User: Which surface of the target does this antibody Fv cover? The target is a bacterial GxxExxY protein.

Target sequence: MTNNTEIIYKDLSYKIMGMAFKIFNELNYGMKEKYYQRAFITELETNNIKYEKEKFITLSYKNQIIGKYFIDLLIDDKIIIELKTRPALGYIHIKQVMEYLNKLNKKLAIIIYFTKDGVKYRRVVNPNI

Starting design: VH: QVQLQESGPGLVKPSETLSLTCTVSGFSISGRMLHWVRQAPGKGLEWLGVILDPEFAFYNTPFTSRLTISVDTSKNQFSLKLSSVTAADTAVYYCARDGPKTKQHWGQGTLVTVSS VL: EIVLTQSPDFQSVTPKEKVTITCRASQSVHNRLHWYQQKPDQSPKLLIKHATTLQSGIPSRFSGSGSGTDFTLTINSLEAEDAATYYCQQILDYPYTFGQGTKLEIK

Structure prediction before any mutation:
């Protein structure tokens, strides 16, 4: 490999995005977020890709759990996936996902938006690893 | 009415690049799976690849080094470039579009002959 | 890569008879298999989606069955217009692949 600017998890992330576009092609826009999540899980299972769904992360204050956050998918113990149907205020979604990346010590998250105008996405890279 | 039409040169010289465009009318290609399939004379169907988004395409294994599929949503077109062609690339080339609850739509096909 | 093998390669059939065409996948494709009809000098036409779902406008004499690795396309009471080449295609994983085709002729 002579290129030192490679995309993190290029092959896996490319396959994941392929699944997102395939799902959109079949279901179109306007579904509930959980329906897109279930379709994604179906694609992962039929392709024998390991995943965890609805993994939660705790927020602690002075050794007390004060909150729980749920991520939609963690694929192959590598890539955090968040599924959205509304792209508005994407910086809020990036901030949330950055917290997940740090808490789980993961390198990459992808926020996927199933919108009227098609599939949109954001790659979020953990700056601390 | 949805319609796909392949266009491009019918004759290409060996070692050159085969270039085809599929023009789509009756619906937007944005967010759709857009395929190229070919069929050599007297032979079966061969899936070449699919483009899902300007940045996401998947190619059949023998073609990964010389096939590029691209999309131009502003023109409602998608294209195929196959470099370094030989006589083995002589075929009818079809473009096709997948849709959710609707039938697939295929172009009529265009014959490309690779000959000196 | 998932290889699809169709059987038979060629079949000559009397009108009104039942025809079966098989497609065997080299590994499980679940229900992610399509059937196509291609008449001479025409583009392929999708008959059956996801192994069993008959597409609108396709005559009810066509049906599909199977899952996993073994699939069948059935034509009940063959008609002259059904003379064509038939292909299976898996759409589980890239690259998508076609079977080699089954040519049907009318006696």

Expert: It covers a mostly helical face, with a hydrophobic patch at Tyr14, Met17, Gly18 and Phe21, bordered by Tyr121 on a strand, and a polar region at Lys22, Asn25, Glu26, Glu43 and Thr46. All structures and outcomes here are computed predictions, not measurements. Numbering is sequential along each chain; binder residues carry VH or VL, and the rest are the target's. Each trial is compared with the reference, the best design so far.

User: The first trial pairs VH Gly31→Tyr with VH Met33→Phe in CDR-H1. The glycine grazes Phe24 and Asn25, while the methionine lies against Lys22 and Asn25, hydrogen-bonding the latter through its backbone. Is the pair neutral for predicted binding?

Expert: No, it's strongly detrimental, and no reliable pose emerges. Two new aromatic rings may crowd this loop, though either replacement could be responsible.

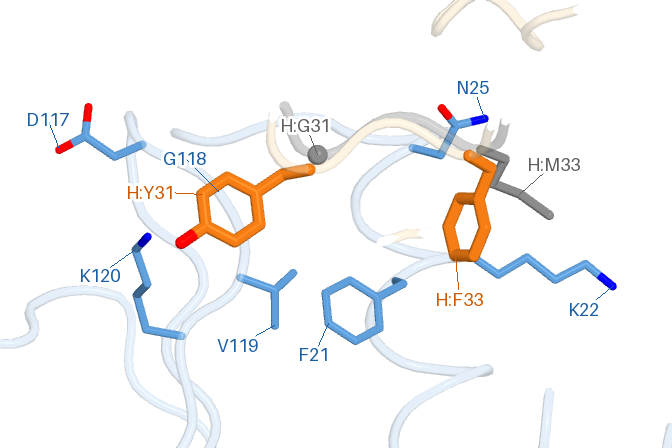
VH Gly31→Tyr and VH Met33→Phe are overlaid on the reference pose near Phe21, Lys22, Asn25 and Val119, with old side chains gray, new ones orange and target residues blue. These views use one predicted model apiece and draw its polar contacts as dashes; some don't hold up in repeat predictions, and the text doesn't count them.

User: VH Asp53 in CDR-H2 rests against Phe21. Does VH Asp53→Pro raise, lower or preserve predicted binding?

Expert: It lowers it. Proline still meets Phe21, and other residues gain hydrophobic contacts, but VH Arg32 and VH Met33 lose their hydrogen bonds to Asn25. Proline's rigid backbone may suit this loop poorly.

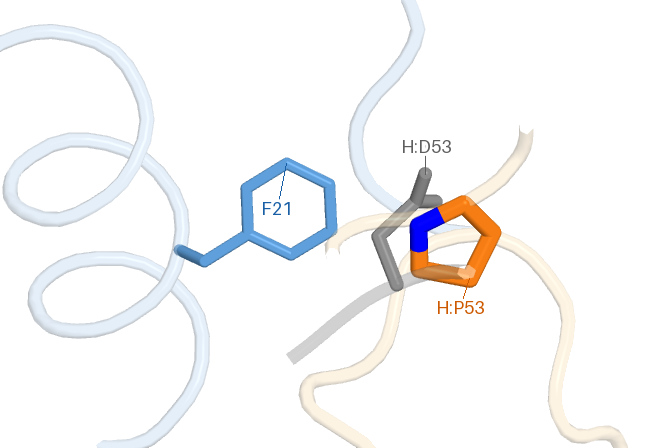
VH Asp53→Pro is shown beside Phe21.

User: VH Leu52 covers Gly18 and Phe21. Does the VH Leu52→Asp variant lose or gain affinity?

Expert: It is predicted to lose a great deal, and its placement becomes uncertain. A carboxylate probably pays heavily for shedding water against this nonpolar patch.

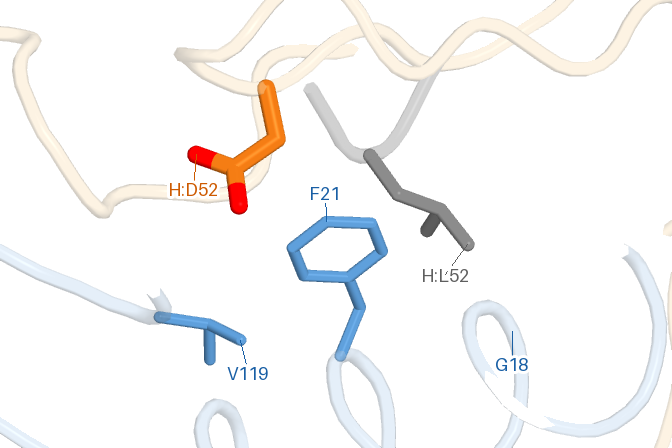
VH Leu52→Asp appears with Gly18, Phe21 and Val119.

User: VH Asp98 in CDR-H3 only brushes Asn25. Is VH Asp98→Leu a neutral change?

Expert: No, it's predicted to be very harmful, leaving no dependable pose. So light a contact doesn't explain that; perhaps the aspartate supports the loop's shape or suits the polar surroundings.

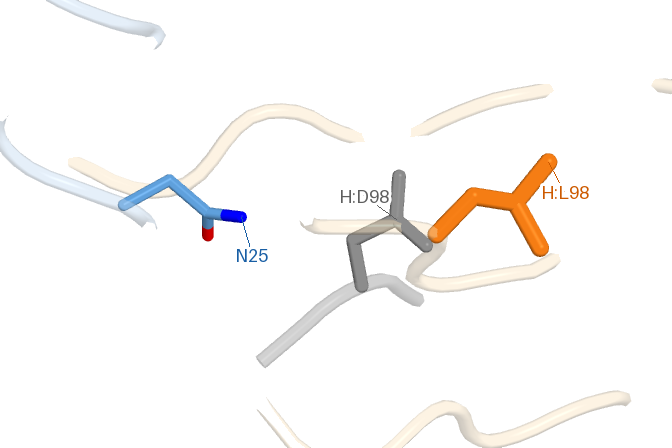
VH Asp98→Leu is laid onto the reference pose beside Asn25.

User: Next come VH Ala57→Ser, VL Arg32→Tyr and VL Tyr94→Leu. The alanine's backbone hydrogen-bonds to Tyr14, the arginine forms a salt bridge with Glu43 close to the like-charged Lys22, and VL Tyr94 has no stable contact. Is modelled binding raised, lowered or preserved?

Expert: It is lowered sharply. Without a trustworthy pose, the loss cannot be traced to a contact, and no single replacement can be blamed.

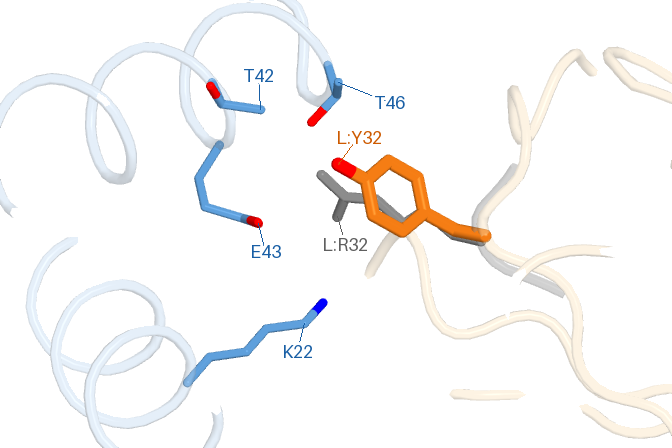
VL Arg32→Tyr is overlaid on the reference pose near Lys22, Glu43 and Thr46.

User: Consider VH Leu52→Val, VH Asp53→Lys and VH Pro100→Leu. The first two positions touch Phe21, the first also Gly18, and the proline skims Asn25 and Glu26. Is affinity lost or gained?

Expert: Predicted affinity is lost. The lysine bonds to Val119's backbone and the new leucine reaches Asn28. Both Phe21 contacts survive, but the valine and VH Phe58 miss Gly18, and two hydrogen bonds to Asn25 disappear. Valine may be too short to cover the patch, though its effect isn't isolated.

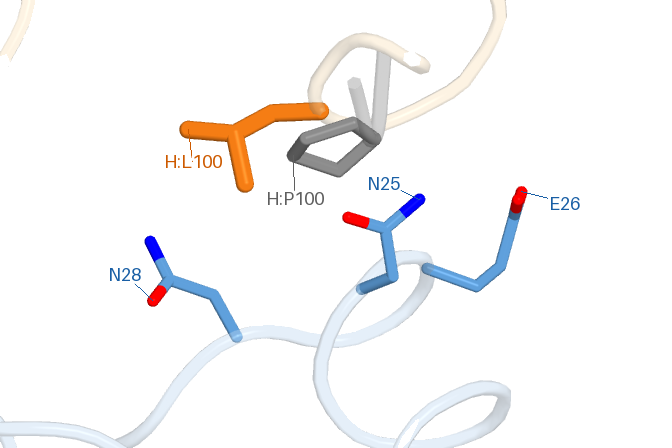
VH Pro100→Leu is drawn with Asn25, Glu26 and Asn28.

User: Are VH Met33→Thr, VH Glu55→Leu and VH Phe56→Met neutral together? The original methionine touches Lys22 and Asn25, the glutamate hydrogen-bonds to Tyr121, and the phenylalanine nestles among Tyr14, Met17, Phe21 and Tyr121.

Expert: Yes, about neutral in the prediction, so the reference stays. The threonine meets Phe21 and bonds to Asn25, the leucine gives up the Tyr121 bond, and VH Met56 keeps all the ring's partners except Phe21. New CDR-H1 hydrogen bonds to Lys116, Val119 and Lys120 may offset the losses.

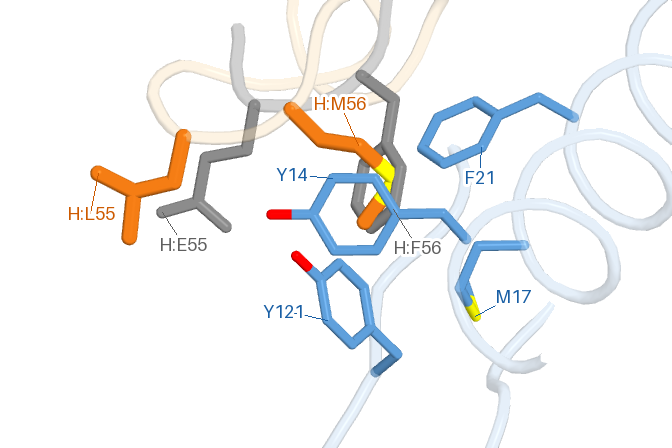
VH Glu55→Leu and VH Phe56→Met appear with Tyr14, Met17, Phe21 and Tyr121.

User: Do VH Asp53→Ser, VH Ala57→Leu and VH Phe58→Leu raise, lower or preserve binding? The aspartate meets Phe21, the alanine bonds to Tyr14, and the phenylalanine covers Tyr14 and Gly18.

Expert: They lower computed binding. The serine merely grazes Tyr121, VH Leu57 lacks the backbone bond, and VH Leu58 retains only Tyr14. A flat ring may cover the helix at Gly18 better than leucine does, but the three effects are entangled.

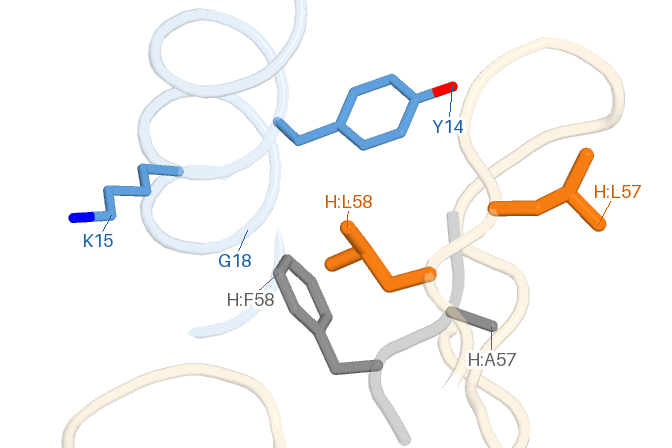
VH Ala57→Leu and VH Phe58→Leu are shown near Tyr14, Lys15 and Gly18.

User: Take VH Ser30→Gly, VH Phe56→Trp and VL Tyr96→Trp. The serine has no lasting contact, the phenylalanine sits in the hydrophobic patch, and the tyrosine brushes Lys22. Does this variant lose or gain affinity?

Expert: It is expected to lose heavily, with no convincing pose. Tryptophan may be too bulky at either site, or glycine may loosen CDR-H1.

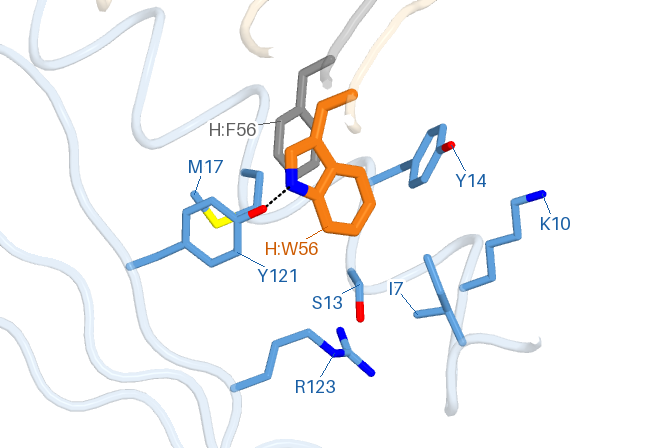
VH Phe56→Trp is drawn among Ser13, Tyr14, Met17, Tyr121 and Arg123.

User: VH Ala57 bonds to Tyr14, and VL Tyr96 lightly touches Lys22. Is VH Ala57→Met with VL Tyr96→Arg neutral?

Expert: No, it's detrimental to predicted binding. The methionine only skims Tyr14, and the arginine finds no steady partner. A positive charge near Lys22 is a plausible but unproven cause.

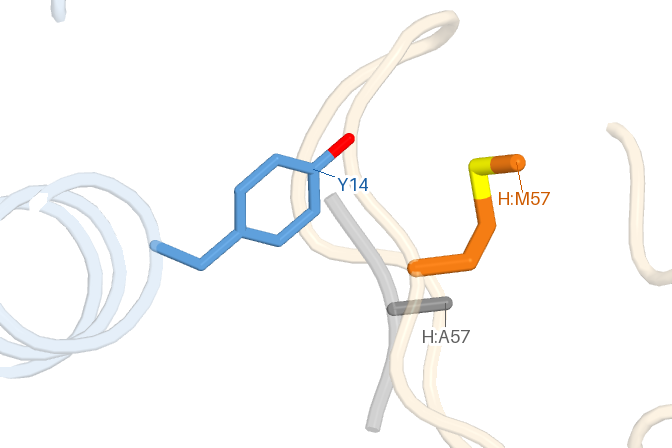
VH Ala57→Met appears beside Tyr14.

User: VH Thr102 in CDR-H3 makes no consistent target contact. Does VH Thr102→Gly raise, lower or preserve binding?

Expert: It raises predicted binding, and this variant becomes the reference. The glycine just brushes Glu26, which hardly explains the gain. Removing the side chain may let the loop settle closer to the helix.

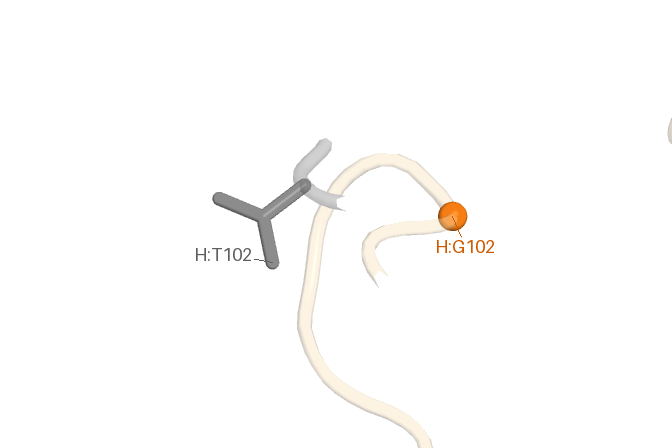
VH Thr102→Gly is shown with the old binder laid onto the new pose.

User: On that background come VH Leu34→Asn, VH Asp53→Ser and VH Ala57→Thr. The leucine has no regular contact, the aspartate touches Phe21, and the alanine bonds to Tyr14. Is affinity lost or gained?

Expert: Predicted affinity is gained, and all three carry forward. The serine lies against Tyr121 and hydrogen-bonds to it, the threonine grazes Tyr14, and the asparagine has no steady partner. CDR-H1 trades two bonds to Asn25 for contacts with Phe21 and Phe24 and a backbone bond from VH Gly31 to Val119. That rearrangement may be the benefit. The same serine appears in an earlier losing trial, so credit belongs to the combination.

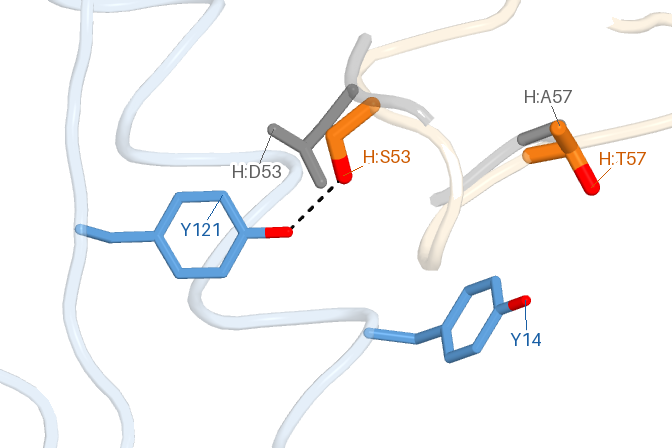
VH Asp53→Ser and VH Ala57→Thr appear near Tyr14 and Tyr121, with the old binder laid onto the new pose.

User: Are VH Gly31→Glu, VH Phe58→Tyr and VL Arg32→Leu neutral? The glycine now bonds to Val119, the phenylalanine covers Tyr14 and Gly18, and the arginine pairs with Glu43.

Expert: No, they're predicted to be severely detrimental, and no pose is credible. Glutamate may crowd the close approach to Val119 or repel Asp117, while leucine offers Glu43 no polar partner. The individual costs are unknown.

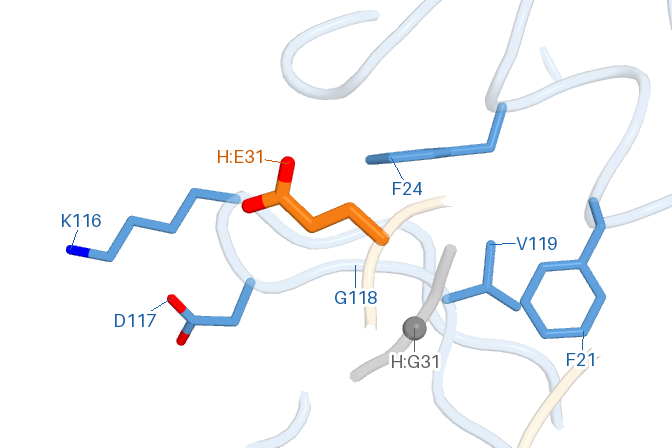
VH Gly31→Glu is drawn with Phe21, Phe24, Asp117 and Val119.

User: Does VH Ile29→Val with VL Arg32→Tyr raise, lower or preserve binding? The isoleucine lacks a stable contact, and the arginine holds its salt bridge to Glu43.

Expert: It raises modelled binding, giving a new reference. The tyrosine hydrogen-bonds to Glu43 and lies against both it and Thr46, while VH Lys101 gains a backbone bond to Asn25. Tyrosine plausibly adds packing while keeping a polar link. However, the valine may contribute, and the same tyrosine belongs to an earlier losing combination.

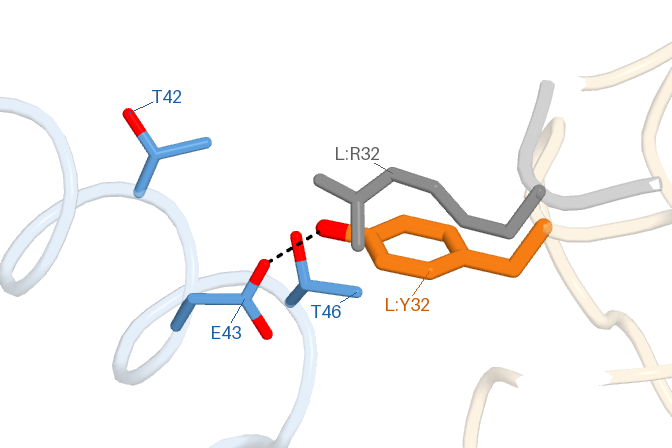
VL Arg32→Tyr is shown with Thr42, Glu43 and Thr46.

User: Which design is best overall?

Expert: This last reference, which is predicted to bind far better than the start. It carries VH Ile29→Val, VH Leu34→Asn, VH Asp53→Ser, VH Ala57→Thr, VH Thr102→Gly and VL Arg32→Tyr.

Final design: VH: QVQLQESGPGLVKPSETLSLTCTVSGFSVSGRMNHWVRQAPGKGLEWLGVILSPEFTFYNTPFTSRLTISVDTSKNQFSLKLSSVTAADTAVYYCARDGPKGKQHWGQGTLVTVSS VL: EIVLTQSPDFQSVTPKEKVTITCRASQSVHNYLHWYQQKPDQSPKLLIKHATTLQSGIPSRFSGSGSGTDFTLTINSLEAEDAATYYCQQILDYPYTFGQGTKLEIK

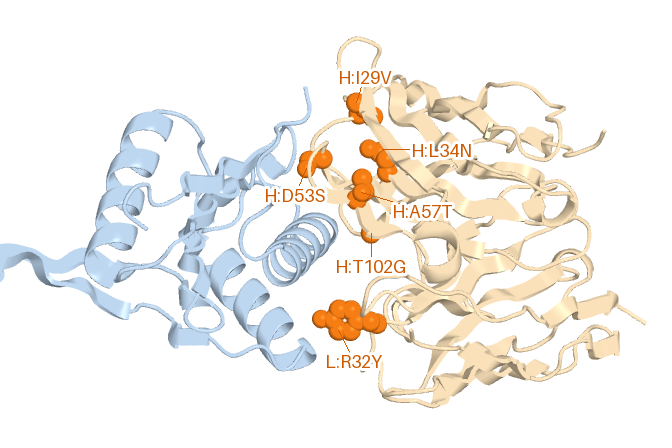
The final complex shows the target in pale blue and the binder in pale orange, with side chains that differ from the start as orange spheres.

User: What does this target want from a binder?

Expert: The predictions favor hydrophobic side chains along the helix from Tyr14 to Phe21, supplied by VH Met33, VH Leu52, VH Phe56 and VH Phe58. Beside them, polar VH Ser53 and VH Glu55 hydrogen-bond to Tyr121, and small VH Gly31 meets Val119 backbone to backbone.

In the polar region, they favor hydrogen bonds to Asn25 from VH Asp98 and the backbones of VH Lys101 and VH Gly102, the glycine being the only improvement isolated. VL Lys49 pairs with Glu26, the backbones of VL Ile91 and VL Leu92 bond to Lys22, and VL Tyr32 offers a ring and hydroxyl near Glu43.

They disfavor a negative charge at VH 52, proline at VH 53 and leucine at VH 98. More tentatively, since the evidence comes from combined replacements, they argue against large side chains at VH 31, tryptophan at VH 56 and removing the ring at VH 58.